# Side-chain swaps in an antibody Fv against an AraC/XylS-type helix-turn-helix protein

The starting design was an antibody Fv modelled against an HTH AraC/XylS-type domain-containing protein from Eubacteriales, with heavy-chain (HC) and light-chain (LC) loops resting on a largely helical surface. All structures, and all gains and losses in binding, were computational estimates rather than measurements.

Target sequence: MENVLLLRDNASGRKYSDILLKAKSYITENYMQEDMSLNRLASHVNMSPSYFSSVFSQESGMTFVEYLTEVRMDKAKELLMCSNQKTSEIGYQVGYKDSHYFNYIFKKTQKCSPKEYRLRGKKVPEINLLQKISNI

Starting design: VH: QVQLQQSGAELMKPGASVKISCKATGYSFKGSYMEWVKQRPGHGLEWIGEIKPGKGETNYNEKFKGKATFTADTSSNTAYMQLSSLTSEDSAVYYCARSDPADLALLDYWGQGTSVTVSS VL: DIKMTQSPSSMYASLGERVTITCKASQDIGTGVSWFQQKPGKSPKTLIYRASKLADGVPSRFSGSGSGQDYSLTISSLEYEDMGIYYCLQMYSSPYTFGSGTKLEIK

In silico complex, binder last:
Amino acid sequence: MENVLLLRDNASGRKYSDILLKAKSYITENYMQEDMSLNRLASHVNMSPSYFSSVFSQESGMTFVEYLTEVRMDKAKELLMCSNQKTSEIGYQVGYKDSHYFNYIFKKTQKCSPKEYRLRGKKVPEINLLQKISNI
Amino acid sequence: QVQLQQSGAELMKPGASVKISCKATGYSFKGSYMEWVKQRPGHGLEWIGEIKPGKGETNYNEKFKGKATFTADTSSNTAYMQLSSLTSEDSAVYYCARSDPADLALLDYWGQGTSVTVSS
Amino acid sequence: DIKMTQSPSSMYASLGERVTITCKASQDIGTGVSWFQQKPGKSPKTLIYRASKLADGVPSRFSGSGSGQDYSLTISSLEYEDMGIYYCLQMYSSPYTFGSGTKLEIK
């Protein structure tokens, strides 16, 4: 009896893992759109928003909004290091039309401002490897 | 439905410590920040700090570092604030408030408040 | 720390009157302002966030405006239930800071 329930739970876990992979792919393709939402993603995987939210949280260990924010912040950090774009332009590119809100979210989640992040990275970036070589 | 239920009123002696709880229901507890706010009679509102449950990331108002300590128990969906070395200045109503997971600038639900009274 | 200078500290107004409460930030905080209402013995209730967005369930007679350093909360037509204390809060930069409050009474 309990072994049958465990097998069903494992099968459900694999189904939910497939849904999670599909959801993450959709987020990767659409994170930059400001209207990216739980409702859009739930519709994409043919689930109700509340049910999808529960599945996503259980299988990934984070909420949809938390994951989307992480994807956007990871891309923002990449842009801060790889370009001289203004922070407002970077915020827009990763899905935030309000640049002050982007700065707020970046500070809240990354514990420093976008400007501070760029300055720290320029002191110890992968690009500094070239500076070390040329310092003769 | 989202609900934040705080622990009851506390009558404390100077020098003691108190731990205030905030039990969250109706949403993903780990997915948002919990904010802590102090209100003294006639002194308005002060932000104490915040915690992100799960990872346990905290951010304290410098004024309250060493006074307040945040923890969270994800198995019971309960956030805690401990106040140490109590003085009369700590007599206040303390609130927890949730940042909306969809928009972290929105404090959409507030606990009912916990009154702490420190008397000699 | 960002100081929020709120005014007036108290006011009396008549039913149906247009009421405006202001906050001035000590620096540019963009849209990083929220407005709260607190009635005696109750928790604060969020009215406006991100300077101008109306929170769910808040009557449309409430509106927020401003950017940069100057922000206002407006009640287009005052009702009896609007009595209480109003606070602004900046959530642009930690530590987040409240205005000193405005007590609104109906004469």

Numbering is sequential along each chain, and residues without an HC or LC label belong to the target.

HC Leu104, HC Ala105, LC Met91 and LC Tyr96 lay against a patch formed by Tyr101, Tyr104 and Ile105. Around it, HC Glu35 and HC Glu50 formed salt bridges with Lys108, HC Lys52 with Glu66, HC Lys55 with Glu70, and LC Arg50 with Asp98.

## 1. HC 31 and 57

With asparagine in place of HC Gly31 and glutamine in place of HC Glu57, predicted binding moved sharply downward. The glycine had grazed Thr63 and Glu66, and the glutamate Lys111. The variant could not be placed reliably, and such faint contacts did not explain the loss.

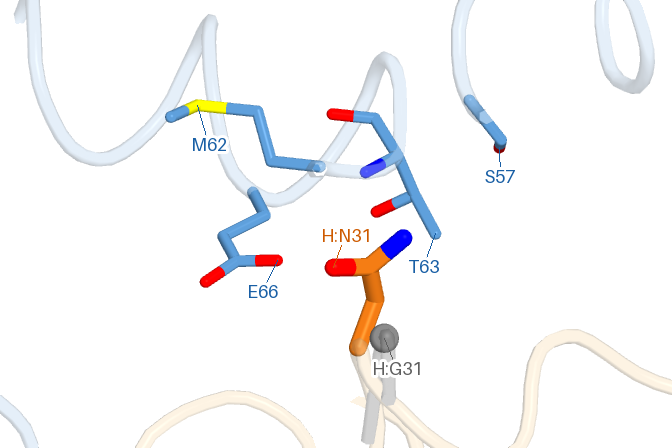
Asparagine in place of HC Gly31, overlaid on the earlier pose near Thr63 and Glu66 (old side chains gray, new orange, target blue). These views use one predicted model apiece and draw its polar contacts as dashes; the description keeps to bonds found in a majority of the models.

## 2. HC 105

Glycine in place of HC Ala105 severely impaired predicted binding. The alanine's methyl group had rested on Tyr101, and no dependable pose emerged without it. This starting interface may have relied on that small contact.

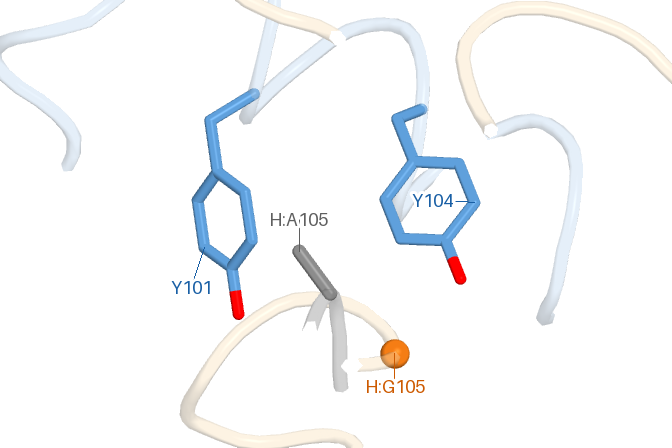
Glycine in place of HC Ala105, overlaid on the earlier pose beside Tyr101 and Tyr104.

## 3. HC 52 and 105

Carrying tyrosine in place of HC Lys52 and glycine in place of HC Ala105, the Fv was predicted to bind far more weakly. The swaps removed a charge paired with Glu66 and the methyl on Tyr101, and the pose was uncertain. Because the glycine alone had done similar harm, the tyrosine could not be judged.

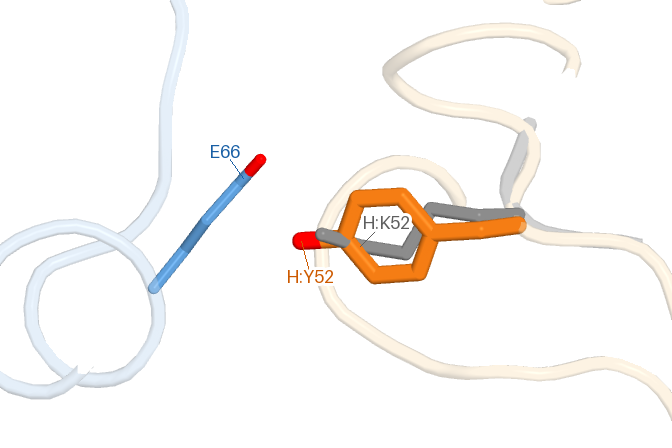
Tyrosine in place of HC Lys52, overlaid on the earlier pose beside Glu66.

## 4. HC 99 and LC 30

With glutamate in place of HC Ser99 and aspartate in place of LC Gly30, predicted binding moved upward, and the variant became the running best. The old residues had only brushed Lys108 and His100, respectively. HC Glu99 formed a salt bridge with Lys108 and a hydrogen bond to Tyr104, while LC Asp30 hydrogen-bonded to His100 and Asn103.

Both carboxylates thus found hydrogen-bond donors, which probably outweighed the loss of HC Asp103's hold on Tyr101 and HC Tyr33's bond to the Lys108 backbone. Their individual contributions were not separated.

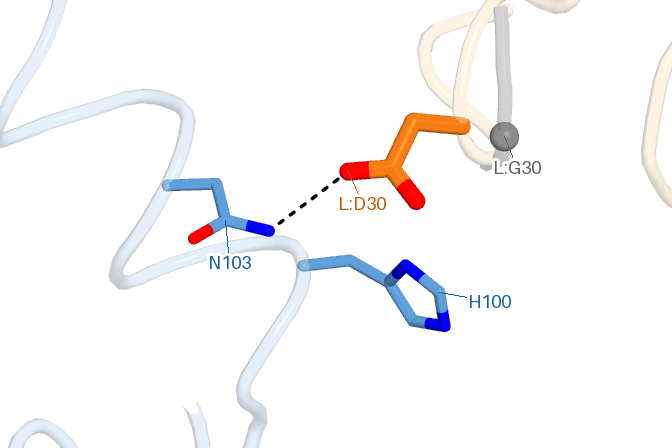
Aspartate in place of LC Gly30 beside His100 and Asn103, with the old binder overlaid on the new pose.

## 5. LC 32 and 92

Alanine in place of LC Gly32, together with tryptophan in place of LC Tyr92, improved predicted binding, and both were kept. The alanine reached Tyr104, where glycine had made no lasting contact. The tryptophan retained the backbone hydrogen bond to Lys107 and laid its larger ring against Asn103 and Lys107. Closer packing at either site could have explained the gain.

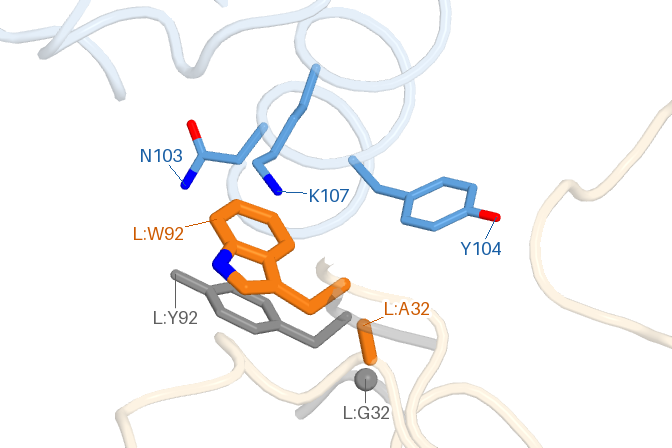
Tryptophan in place of LC Tyr92 and alanine in place of LC Gly32, with Asn103, Tyr104 and Lys107.

## 6. HC 104

Carrying serine in place of HC Leu104, the Fv was predicted to bind more weakly than the running best. Leucine had covered Tyr101, Tyr104 and Ile105, with a backbone hydrogen bond to Tyr101. Serine kept only the Tyr104 contact, suggesting that this greasy patch needed a larger nonpolar partner.

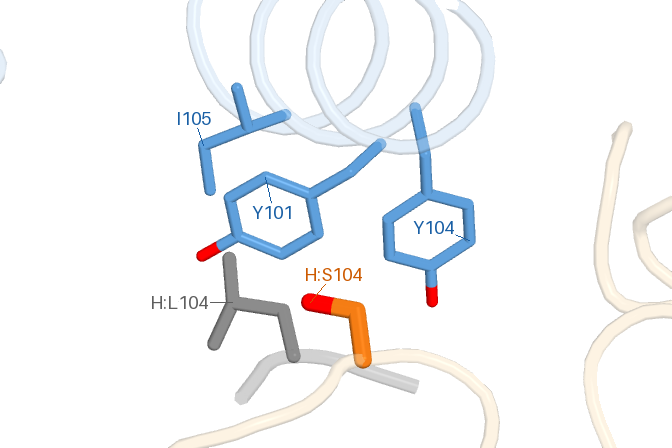
Serine in place of HC Leu104, with Tyr101, Tyr104 and Ile105.

## 7. HC 99 and 103, LC 30 and 96

With serines in place of HC Glu99 and LC Asp30, glutamine in place of HC Asp103 and arginine in place of LC Tyr96, predicted binding dropped steeply. No reliable pose remained. Both carboxylates from variant 4 were gone, and a positive charge replaced a tyrosine that had hydrogen-bonded to Lys108. Lost pairing and charge repulsion were both plausible causes.

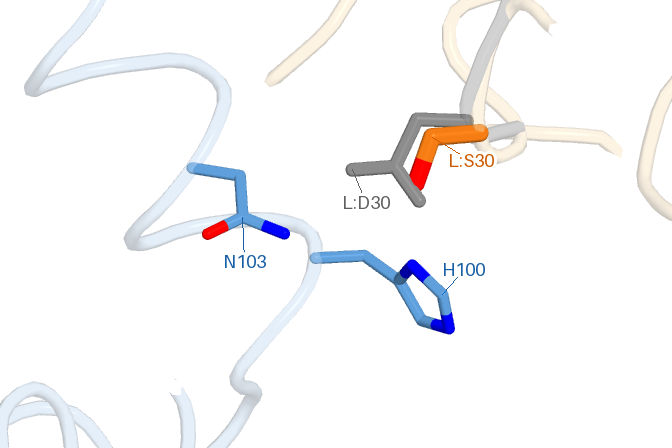
Serine in place of LC Asp30, overlaid on the earlier pose beside His100 and Asn103.

## 8. HC 105

Glycine in place of HC Ala105, now tested on the running best from variant 5, improved predicted binding and was carried forward. Here the alanine had lain against Tyr104 rather than Tyr101, and glycine only skimmed that ring. Reduced contact did not explain the gain, although the loop may have settled more easily. The contrast with variant 2 showed that this swap depended on its surroundings.

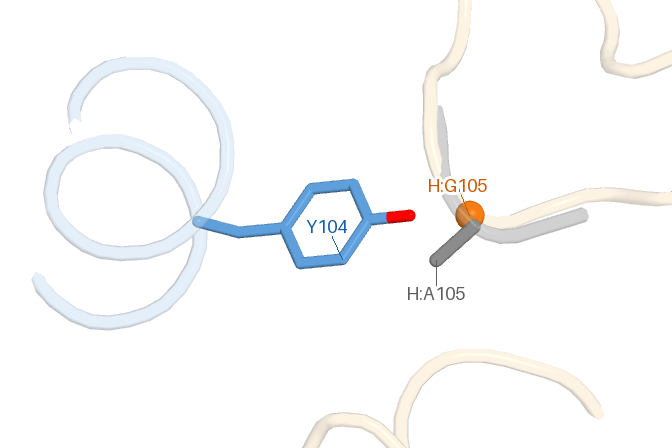
Glycine in place of HC Ala105, beside Tyr104.

## 9. HC 99, 102 and 105, LC 95

Carrying proline in place of HC Glu99, glutamates in place of HC Ala102 and HC Gly105, and valine in place of LC Pro95, the Fv was a far weaker predicted binder. Proline forfeited the bonds to Tyr104 and Lys108, while LC Ala32 lost Tyr104 and LC Trp92 lost Asn103. HC Glu102 reached Val65 and HC Glu105 met Tyr101 and Tyr104, but charges probably suited these surfaces poorly. LC 95 made no lasting contact in either form.

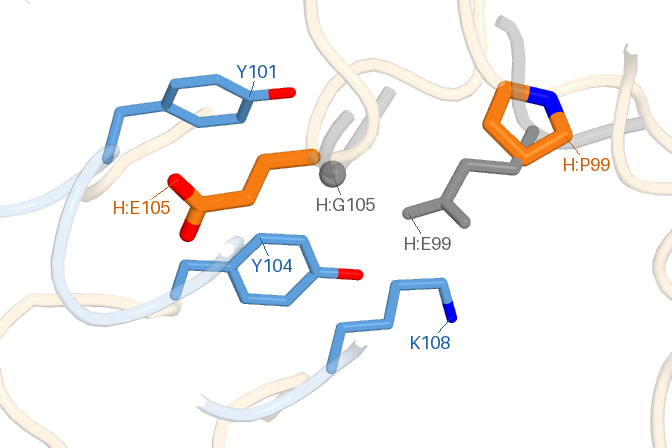
Glutamate in place of HC Gly105 and proline in place of HC Glu99, with Tyr101, Tyr104 and Lys108.

## 10. HC 103 and LC 31

With leucine in place of HC Asp103 and valine in place of LC Thr31, predicted binding went down. Leucine lay against Tyr101, which aspartate had only grazed, and valine touched His100 as threonine had. LC Arg50 regained its salt bridge with Asp98, but LC Ala32 lost Tyr104. That loss may have outweighed the additions.

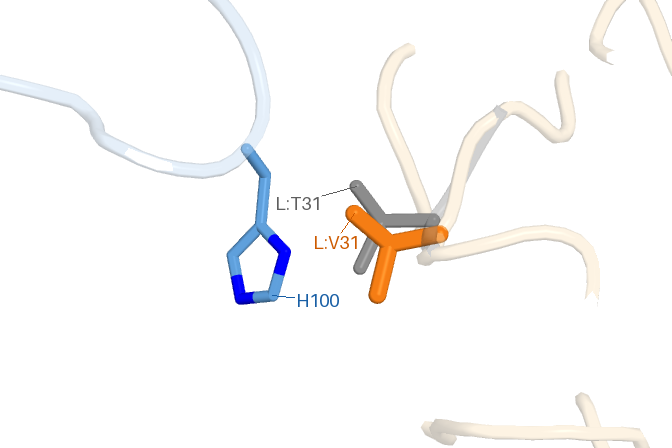
Valine in place of LC Thr31, beside His100.

## 11. HC 33 and 105, LC 50 and 91

Methionines in place of HC Tyr33 and LC Arg50, leucine in place of HC Gly105 and tyrosine in place of LC Met91 greatly impaired predicted binding. The model found no convincing pose. Side chains that had rested on Lys108 and Tyr101 were replaced, and added bulk at HC 105 and LC 91 may have crowded Tyr104.

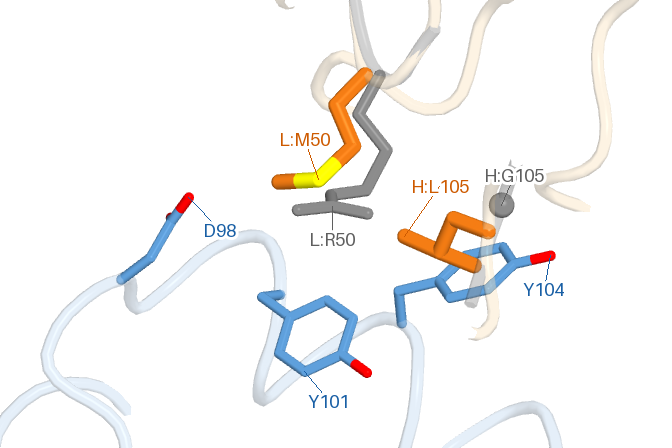
Leucine in place of HC Gly105 and methionine in place of LC Arg50, overlaid on the earlier pose with Asp98, Tyr101 and Tyr104.

## 12. HC 52 and 102, LC 31 and 96

Carrying tyrosines in place of HC Lys52 and HC Ala102, valine in place of LC Thr31 and tryptophan in place of LC Tyr96, the Fv was a stronger predicted binder and became the running best. HC Tyr52 traded the salt bridge with Glu66 for a hydrogen bond and packing, while HC Lys55 picked up that charge pairing. HC Tyr102 reached Val65, whereas alanine had merely brushed Tyr101.

LC Val31 stayed on His100. LC Trp96 gave up the hydrogen bond to Lys108, which gained a salt bridge from HC Glu35, and HC Lys30 bonded to Ser57. Broader coverage around Val65 and Glu66 plausibly helped, but no swap was isolated.

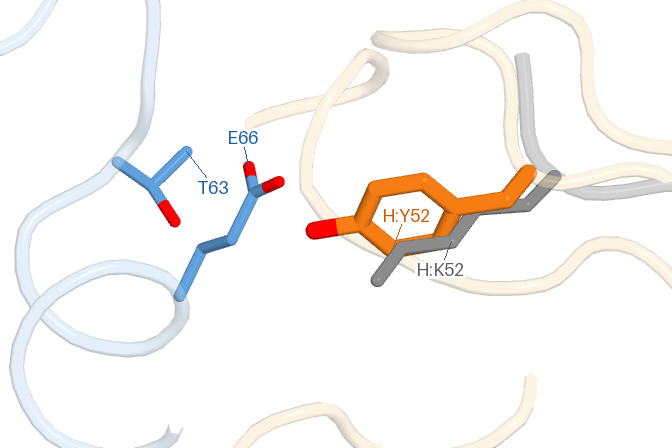
Tyrosine in place of HC Lys52, with Thr63 and Glu66.

## 13. HC 52, 103 and 105, LC 93

With glutamine in place of HC Tyr52, serine in place of HC Asp103, aspartate in place of HC Gly105 and threonine in place of LC Ser93, predicted binding fell sharply. The pose was unresolved. Of the replaced residues, only the tyrosine had made firm contact, so losing its ring at Glu66 was one possible cause. A new charge beside Tyr104 was another.

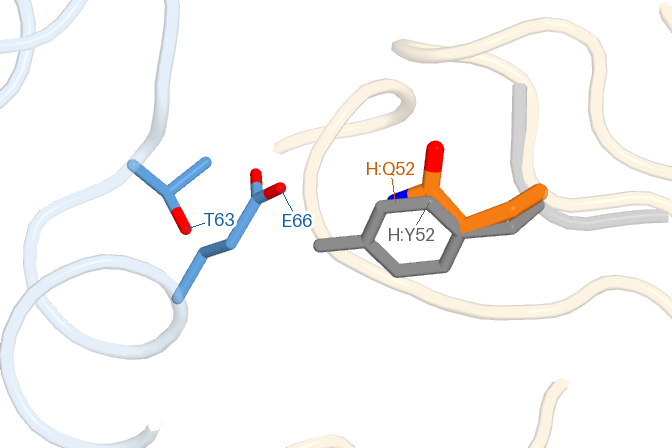
Glutamine in place of HC Tyr52, overlaid on the earlier pose with Thr63 and Glu66.

## 14. HC 103 and 104

Glutamate in place of HC Asp103, with alanine in place of HC Leu104, impaired predicted binding. Both acids only skimmed Tyr101. Alanine kept the backbone hydrogen bond and touched both tyrosines but fell short of Ile105, echoing variant 6. LC Ala32 also lost Tyr104, and LC Trp92 lost a contact with Ser113.

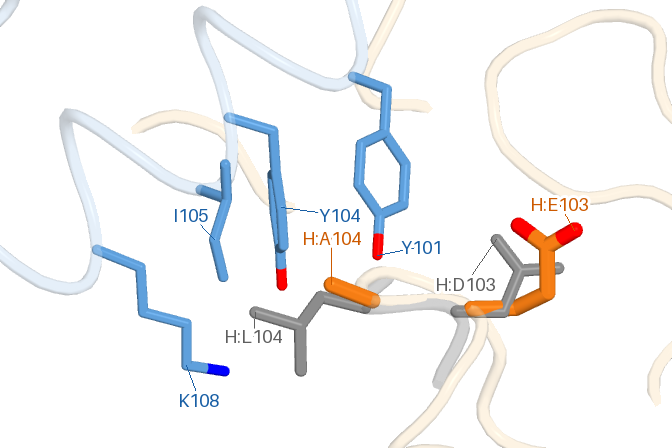
Alanine in place of HC Leu104 and glutamate in place of HC Asp103, with Tyr101, Tyr104, Ile105 and Lys108.

## 15. LC 91 and 93

Carrying isoleucine in place of LC Met91 and glutamine in place of LC Ser93, the Fv was expected to bind more weakly than the running best. Isoleucine met Tyr104 more closely than methionine had, while glutamine, like serine, only grazed Lys107. LC Arg50 paired with Asp98, but LC Ala32 lost Tyr104 and LC Trp92 lost Ser113. The branched side chain may have unsettled neighboring packing.

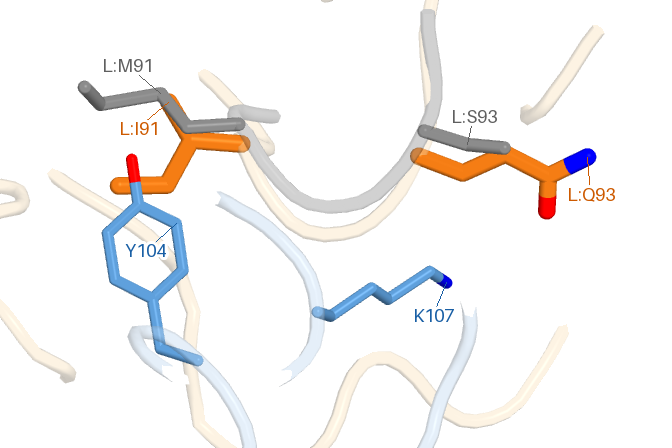
Isoleucine in place of LC Met91 and glutamine in place of LC Ser93, with Tyr104 and Lys107.

## 16. HC 55 and 102, LC 30 and 50

With isoleucine in place of HC Lys55, leucines in place of HC Tyr102 and LC Asp30, and tryptophan in place of LC Arg50, predicted binding dropped steeply. No trustworthy pose was obtained. Nonpolar side chains could not reproduce the salt bridges to Glu66 and Glu70 or the hydrogen bonds to His100 and Asn103, which probably contributed. The residues resting on Val65 and Tyr101 had changed as well.

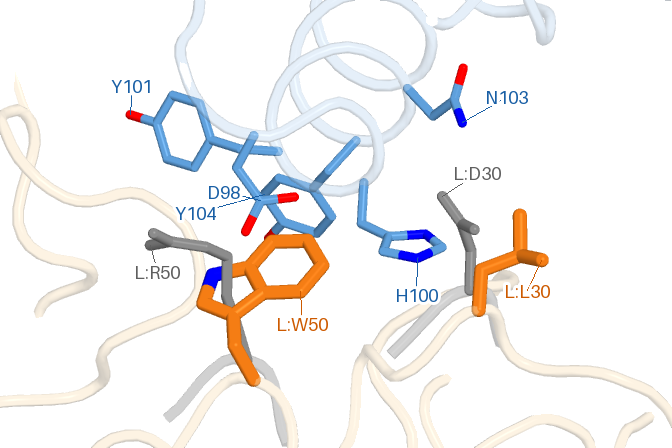
Tryptophan in place of LC Arg50 and leucine in place of LC Asp30, overlaid on the earlier pose with Asp98, His100, Tyr101, Asn103 and Tyr104.

## The resulting design

Variant 12, which carried the swaps from variants 4, 5 and 8, was the best overall. Its interface was confidently modelled, and its predicted binding far exceeded that of the start.

Final design: VH: QVQLQQSGAELMKPGASVKISCKATGYSFKGSYMEWVKQRPGHGLEWIGEIYPGKGETNYNEKFKGKATFTADTSSNTAYMQLSSLTSEDSAVYYCAREDPYDLGLLDYWGQGTSVTVSS VL: DIKMTQSPSSMYASLGERVTITCKASQDIDVAVSWFQQKPGKSPKTLIYRASKLADGVPSRFSGSGSGQDYSLTISSLEYEDMGIYYCLQMWSSPWTFGSGTKLEIK

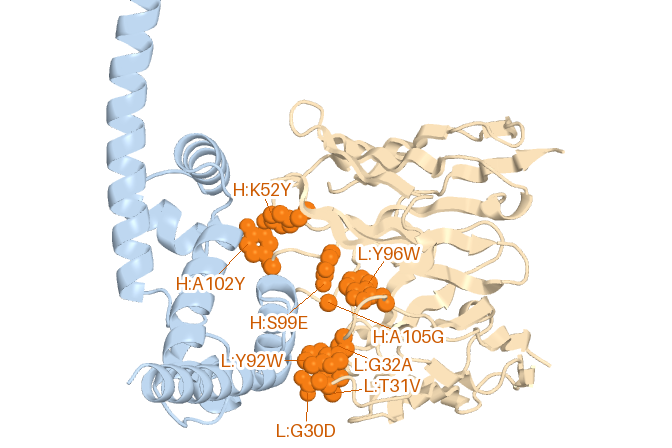
The final complex, with the target pale blue, the binder pale orange and side chains that differ from the start as orange spheres.

## What the predictions favored

At the center, the predictions favored a sizeable nonpolar side chain, HC Leu104, across Tyr101, Tyr104 and Ile105. Small residues, LC Ala32 and HC Gly105, flanked Tyr104, although the glycine helped only after other swaps.

Around this patch, the favored designs matched the target's polarity. HC Glu35, HC Glu50 and HC Glu99 paired with Lys108, LC Asp30 bonded to His100 and Asn103, and HC Lys55 paired with Glu66 and Glu70. Aromatic rings extended the coverage, with HC Tyr52 on Glu66, HC Tyr102 on Val65 and LC Trp92 on Asn103, Lys107 and Ser113.

The predictions disfavored shrinking HC Leu104. They also disfavored combinations that removed the carboxylates at HC 99 or LC 30, put bulk or charge at HC 105, or pulled LC Ala32 away from Tyr104, even when new contacts appeared elsewhere.